Q: The target is a bacterial DUF433 domain-containing protein: MPIMATATLDWSDCPLVEVIPGKVSGAPLLKNTRLPVEAITGNYDAFREEGLSPDEAIAETLDCYPEAGLDAIKAILSYRAAHQFQAQL

The starting antibody Fv, numbered sequentially along each chain, is: VH: QVQLVQSGAEVKKPGASVKVSCKASGYIFDFDWSHWVRQAPGQGLEWMGTISPDSGYTNYAQKFQGRVSMTRDTSTSTVYMELSSLRYEDTAVYYCARDPSLSQSKYGVYRRFAIAYWGQGTLVTVSS VL: QSVLTQPASVSGSPGQSITISCTGTSSYLAKRKYLSWYQQHPGKAPKLMIYEVSKRPSGVSSRFSGSKSGNTASLTISGLQAEDEADYYCFSKIGTKILVFGGGTKLTVL

Co-folded model of the target and the binder:
Amino acid sequence: MPIMATATLDWSDCPLVEVIPGKVSGAPLLKNTRLPVEAITGNYDAFREEGLSPDEAIAETLDCYPEAGLDAIKAILSYRAAHQFQAQL
Amino acid sequence: QVQLVQSGAEVKKPGASVKVSCKASGYIFDFDWSHWVRQAPGQGLEWMGTISPDSGYTNYAQKFQGRVSMTRDTSTSTVYMELSSLRYEDTAVYYCARDPSLSQSKYGVYRRFAIAYWGQGTLVTVSS
Amino acid sequence: QSVLTQPASVSGSPGQSITISCTGTSSYLAKRKYLSWYQQHPGKAPKLMIYEVSKRPSGVSSRFSGSKSGNTASLTISGLQAEDEADYYCFSKIGTKILVFGGGTKLTVL
Repeated sequence: MPIMATATLDWSDCPLVEVIPGKVSGAPLLKNTRLPVEAITGNYDAFREEGLSPDEAIAETLDCYPEAGLDAIKAILSYRAAHQFQAQL
Repeated sequence: QVQLVQSGAEVKKPGASVKVSCKASGYIFDFDWSHWVRQAPGQGLEWMGTISPDSGYTNYAQKFQGRVSMTRDTSTSTVYMELSSLRYEDTAVYYCARDPSLSQSKYGVYRRFAIAYWGQGTLVTVSS
Repeated sequence: QSVLTQPASVSGSPGQSITISCTGTSSYLAKRKYLSWYQQHPGKAPKLMIYEVSKRPSGVSSRFSGSKSGNTASLTISGLQAEDEADYYCFSKIGTKILVFGGGTKLTVL
């Protein structure tokens, strides 16, 4: 059973995410970039497991992928939080 | 499998610029960072900065801010480091290196700040 | 001066264990898993030996291990061999956009 639900989420309702066949193997991407959404969620989750607060984990995630921007990182994480339970049901 | 091949040794005069290239081959992951690290004779490793080959985003060590420029050419899988206003103390071996993001960890794709792949080094000698 | 402090040199005899320390001044080292270790033989590029404090890349001997306590990381080499004679560097993120190597440690095998 996967611990990370990001790959199973339906990102189609997230306005910041696109899926383009053939681009990064069809992974959900931050729009107009090649950055997979899982890079954002994965780094955030790793930092949270290290004991960082949500704000600290967001700041460190931004430092890893500054091209994403703070607002996009927050929006991706909020979208996941709102939809993660629904995707698993 | 990843190989980083750098341009050849250079001899420069003080005040000149040098541009070192680094071509990547083998498995290339779009989300890796490319680092530049130098080592003066008999000295330790010195981190100069990072470029994301995909986005072109750069992060330079404070010491080199204003003198270093890192660029890339995605069509040839090549990154470049240019150091201007050269001084005698810039004599060093310059390494390009890669910090991979792996997609098969339990966290998915993430950055580790761990420099797994290194070029062979390029000696830059600054002398009059 | 490097903000990651390593001893200038350490030595040991074949078969013994030795430990190389790397001490930071910021809480980043204590709180995070950014720490990695590199081995460098003369005239060669560095080689990644340990990442995320204690993980070994494929192909690195289990004689090399890493640990951390507070602001001090340690590289331990057990069963010391002549080919372990090299320079060793730690590397870490120590703040926002700030990455550094330690000053380096020369390991001599006597």

All structures and binding effects here come from computation rather than experiment.

Is L:R32N an upgrade?

A: No, a predicted downgrade. In light-chain CDR1, L:Arg32 forms a salt bridge with target Glu60 and rests against Leu52 (unprefixed residues are the target's). Asparagine, shorter and neutral, only grazes Glu50, and L:Tyr34 also loses its hydrogen bond to Glu60. This acidic spot probably needs arginine's reach and charge.

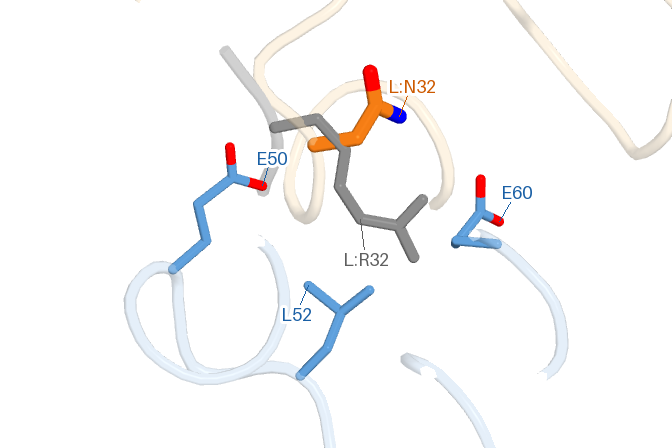
L:R32N near Glu50, Leu52 and Glu60, with the old side chain gray, the new one orange and target residues blue. The close-ups each come from a single predicted structure, whose polar contacts are dashed; the text counts only contacts that most of the models share.

Q: With H:Y107H and L:T96V, would you call the result a stronger or weaker binder?

A: Neither; predicted binding is comparable. H:Tyr107, in heavy CDR3, lies along helix residues Gly42, Asp45, Ala46 and Glu49, hydrogen-bonding to the last. Histidine makes no lasting contact, while either residue at L:96, in light CDR3, just brushes Asp63. The contacts don't explain why the loss costs so little. Neither change is kept.

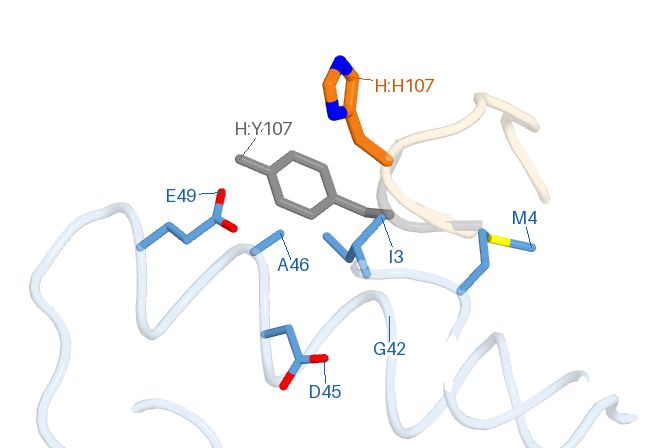
H:Y107H with Gly42, Asp45, Ala46 and Glu49.

Q: What's the binding outcome of H:V109F with L:K97G?

A: A predicted improvement, making this the parent sequence. In heavy CDR3, H:Phe109 keeps valine's contacts with Glu38 and Ala39 and reaches Pro36, though a backbone hydrogen bond to Asn43 goes. In light CDR3, L:97 bonds to Asp63 through its backbone, which glycine preserves.

Elsewhere, H:Ser101 gains a backbone hydrogen bond to Tyr65 and H:Leu102 meets Pro36, while contacts from H:Trp33 to Cys64, H:Arg111 to Tyr65 and L:Tyr34 to Glu60 lapse. Covering proline with a ring plausibly helps, but neither change can be credited alone.

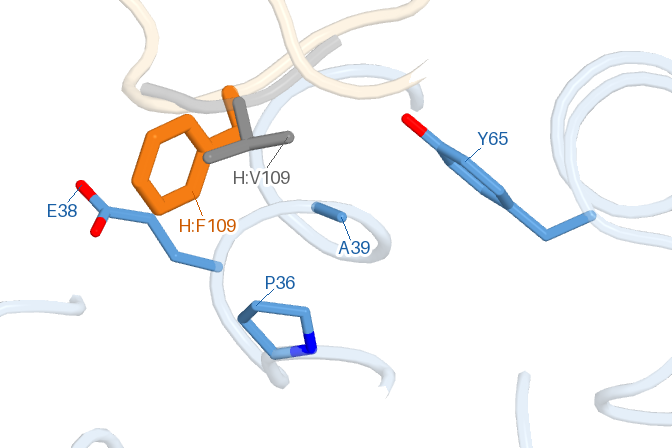
H:V109F with Pro36, Glu38, Ala39 and Tyr65.

Q: Is the H:F109Y variant a poorer binder than the parent sequence?

A: No, it is predicted to be equivalent, and the parent stays. Both rings cover Pro36, Glu38 and Ala39, and the added hydroxyl finds no partner. H:Arg111 regains Tyr65 without evident benefit.

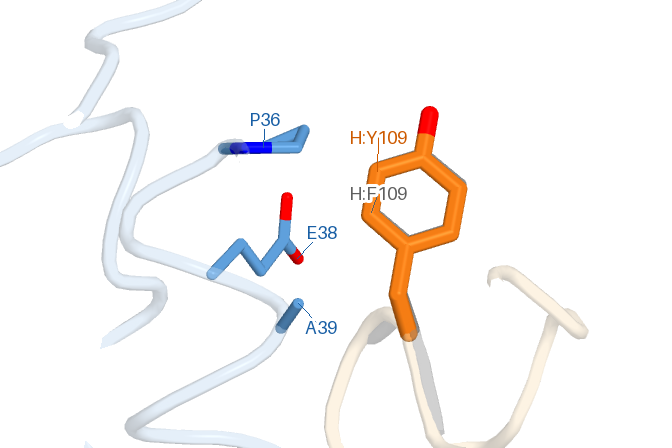
H:F109Y with Pro36, Glu38 and Ala39.

Q: If we swap in L:K33H, does the binder hold onto the target any differently?

A: Yes, it is expected to hold on better, and the change is kept. In light CDR1, lysine merely leans on Glu50; histidine hydrogen-bonds to it and sits against Phe47. L:Tyr34 recovers Glu60, and H:Arg111 recovers Tyr65. A compact polar ring may fit here, although the gain could come from those other contacts.

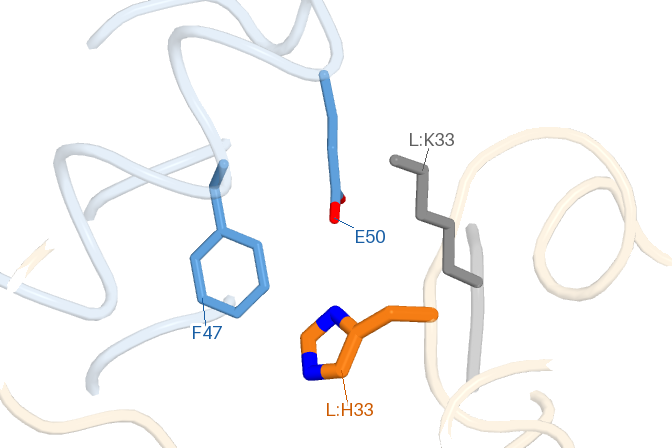
L:K33H with Phe47 and Glu50.

Q: Does H:Y110P improve binding?

A: No, it makes predicted binding worse. This heavy CDR3 position trades Asn43 for Ala46 and Phe47. Although H:Trp33 regains Cys64, H:Ser101 loses its bond to Tyr65, H:Tyr107 leaves Asp45 and H:Phe109 leaves Pro36. Proline's constrained backbone probably distorts the loop.

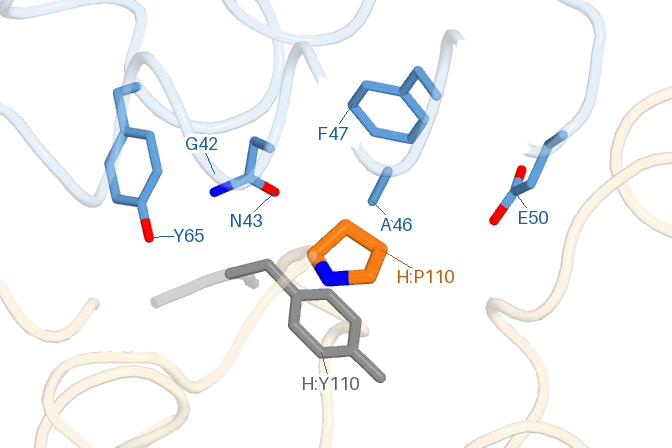
H:Y110P with Asn43, Ala46 and Phe47.

Q: Is L:K31R an upgrade?

A: No, more of a predicted sidegrade, so it is dropped. This light CDR1 lysine scarcely reaches Glu50, whereas arginine forms a salt bridge with Glu56. An exposed charge pair may gain little over contact with water.

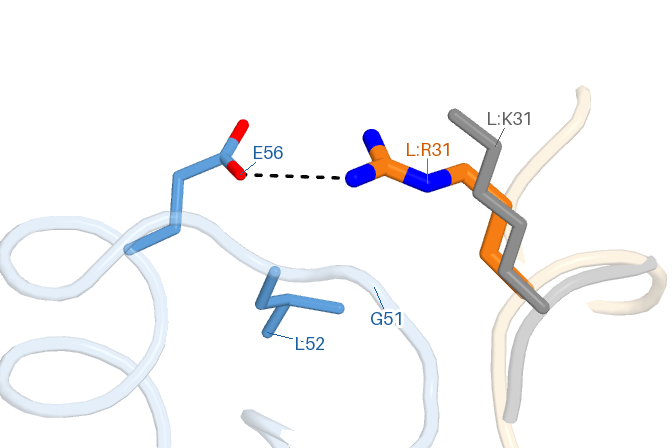
L:K31R with Gly51, Leu52 and Glu56.

Q: Would H:F31Y give a stronger or weaker binder?

A: Neither; the prediction is comparable, and phenylalanine stays. In the parent, this heavy CDR1 ring touches Val24. Tyrosine instead lies against Arg34, Leu35 and Tyr65 and hydrogen-bonds to Glu67. Why the extra contacts bring no gain is unclear.

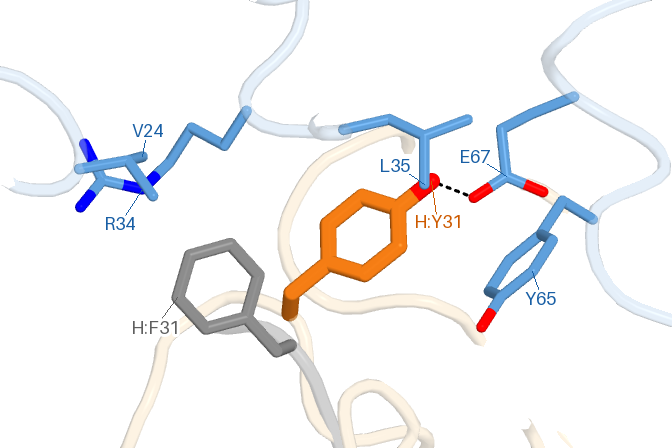
H:F31Y with Val24, Arg34, Leu35, Tyr65 and Glu67.

Q: What's the binding outcome of H:W33H, H:Y107F and H:F109Y together?

A: A predicted improvement, and all three enter the parent sequence. In heavy CDR1, tryptophan's packing against Pro66 and Glu67 gives way to a histidine hydrogen bond with Glu67. H:Phe107 keeps its helix contacts without the hydrogen bond to Glu49. H:Tyr109 covers the same patch as before and restores the backbone bond to Asn43.

H:F109Y was neutral alone, which points toward the other changes or the combination.

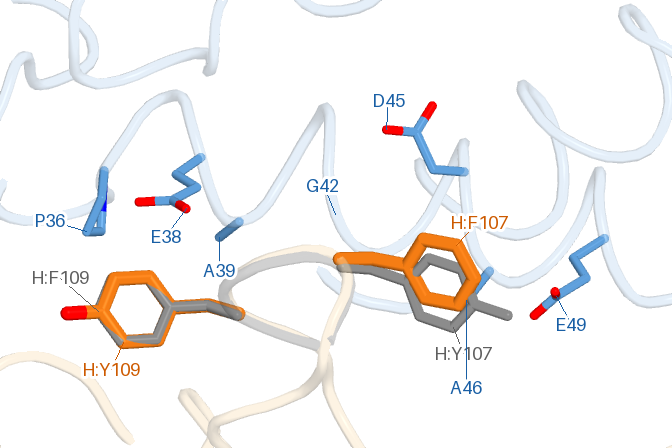
H:F109Y and H:Y107F with Pro36, Glu38, Ala39, Gly42, Asp45, Ala46 and Glu49.

Q: Is the variant with H:D54N and H:Y110P a poorer binder than the parent?

A: Yes, far poorer in the prediction. In heavy CDR2, H:Asn54 retains aspartate's packing and hydrogen bond to the Arg34 backbone, but lacks its charge. H:Pro110 abandons Asn43 for Ala46. H:His33 and H:Tyr57 both lose Glu67, and H:Phe107 loses Glu49. Proline was unfavorable before, so it probably accounts for some of this.

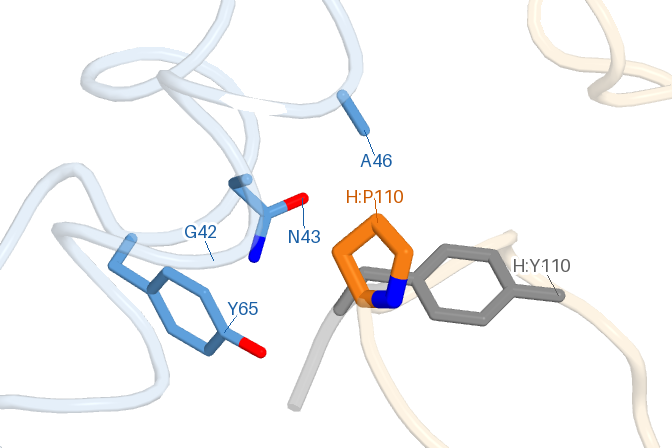
H:Y110P with Gly42, Asn43, Ala46 and Tyr65.

Q: If we swap in L:H33K, does the hold change?

A: Not really; the predicted hold is the same, and histidine stays. In this parent, histidine only skims Glu50, as does lysine. H:Tyr109 gains a backbone-to-backbone bond with Asn43, while L:Glu52 comes close to the like-charged Glu50. Histidine's earlier advantage seems to depend on its surroundings.

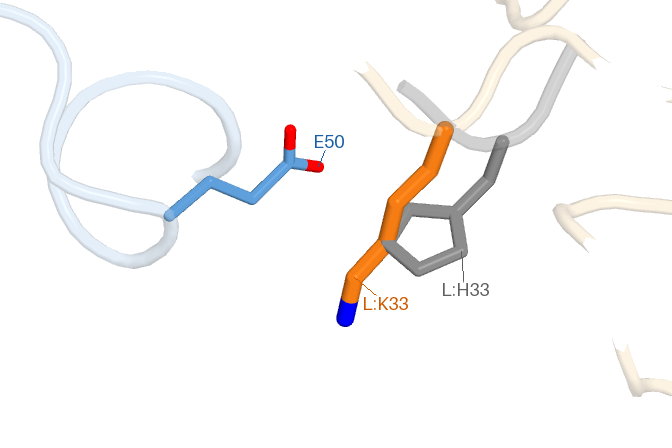
L:H33K with Glu50.

Q: Do H:S101G and L:G97E improve binding?

A: No, predicted binding is much worse. In heavy CDR3, H:Gly101 loses serine's backbone bond to Tyr65, perhaps through added flexibility. L:Glu97 keeps the backbone bond to Asp63 but puts a negative charge beside it. H:Asp54 also loses its bond to Arg34, and new packing by L:Arg32 on Glu60 and L:His33 on Glu50 doesn't compensate. Either change could be responsible.

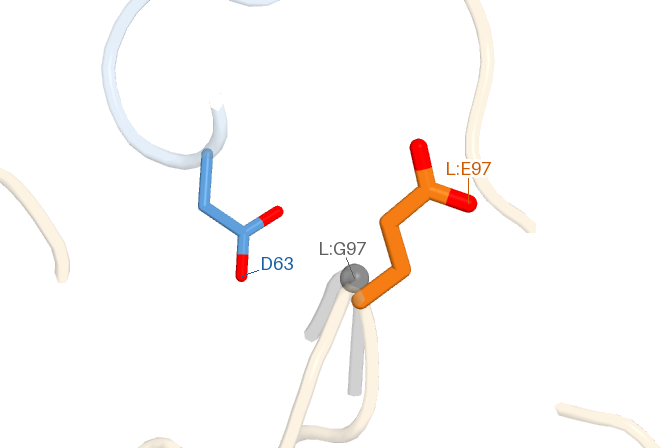
L:G97E with Asp63.

Q: Is H:D54N alone an upgrade?

A: No, a predicted downgrade. Aspartate nestles against Arg34 and bonds to its backbone; here asparagine only brushes Thr33 and Arg34. The negative charge probably helps hold this loop beside the arginine.

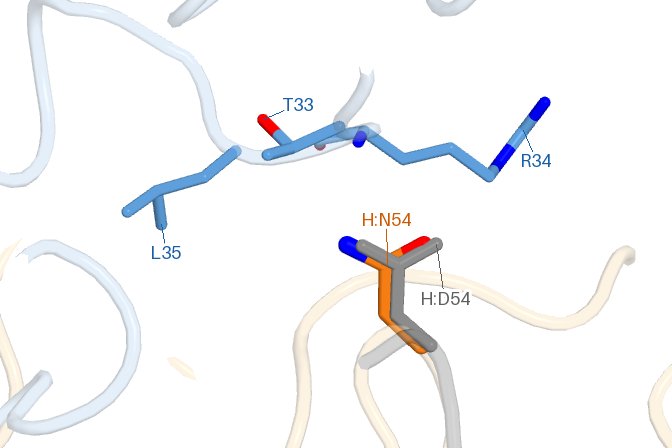
H:D54N with Thr33, Arg34 and Leu35.

Q: Would H:S101G, H:L102M and H:F113T make a stronger or weaker binder?

A: Much weaker, by prediction. These heavy CDR3 positions lose their respective holds on Tyr65, Pro36 and Cys64, with no steady replacements. H:His33 and H:Tyr57 also release Glu67, and H:Asp54 loses its bond to Arg34. A looser loop with less hydrophobic bulk may unseat its neighbors, though the individual effects can't be separated.

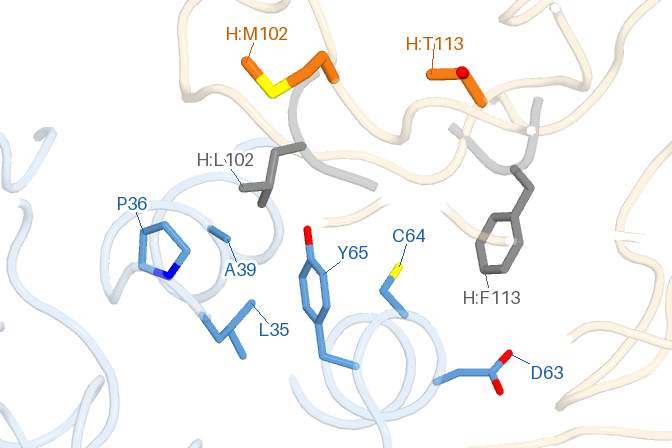
H:L102M and H:F113T with Pro36, Cys64 and Tyr65.

Q: What's the binding outcome of H:D54N with L:G97K?

A: A predicted reduction. H:Asn54 touches Arg34 without the hydrogen bond, while L:Lys97 makes the same backbone bond to Asp63 as glycine. H:Tyr57 loses Glu67, and L:His33 settles against Glu50. H:D54N alone also hurts, so lysine need not be at fault.

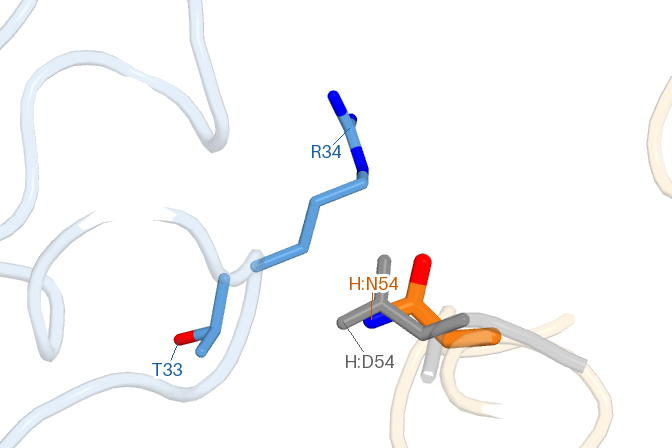
H:D54N with Thr33 and Arg34.

Q: Which design comes out best?

A: The one carrying H:W33H, H:Y107F, H:V109Y, L:K33H and L:K97G. It is predicted to bind far better than the start, with a confidently modelled interface: VH: QVQLVQSGAEVKKPGASVKVSCKASGYIFDFDHSHWVRQAPGQGLEWMGTISPDSGYTNYAQKFQGRVSMTRDTSTSTVYMELSSLRYEDTAVYYCARDPSLSQSKFGYYRRFAIAYWGQGTLVTVSS VL: QSVLTQPASVSGSPGQSITISCTGTSSYLAKRHYLSWYQQHPGKAPKLMIYEVSKRPSGVSSRFSGSKSGNTASLTISGLQAEDEADYYCFSKIGTGILVFGGGTKLTVL

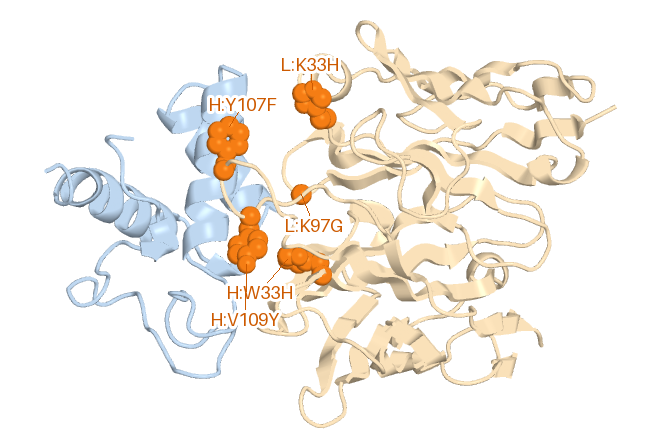
The final complex, with the target pale blue, the binder pale orange and side chains that differ from the start as orange spheres.

Q: What does this target want from a binder?

A: The predictions favor a heavy CDR3 rich in rings: phenylalanine or tyrosine at H:109 over Pro36, Glu38 and Ala39, H:Phe107 along the helix, and H:Tyr110 at Asn43. The best design also keeps H:Ser101, H:Leu102, H:Arg111 and H:Phe113 against Pro36, Cys64 and Tyr65, though none is varied alone.

Charges should complement the surface, with L:Arg32 and L:Lys93 at the acidic Glu60 and Asp63, and H:Asp30 and H:Asp54 at Arg34. H:His33 offers Glu67 a polar partner, while L:97 works through its backbone.

The predictions disfavor proline at H:110 and asparagine at H:54 or L:32. Glycine at H:101, an acid at L:97 and a small side chain at H:113 are also suspect, although they appear only in combinations.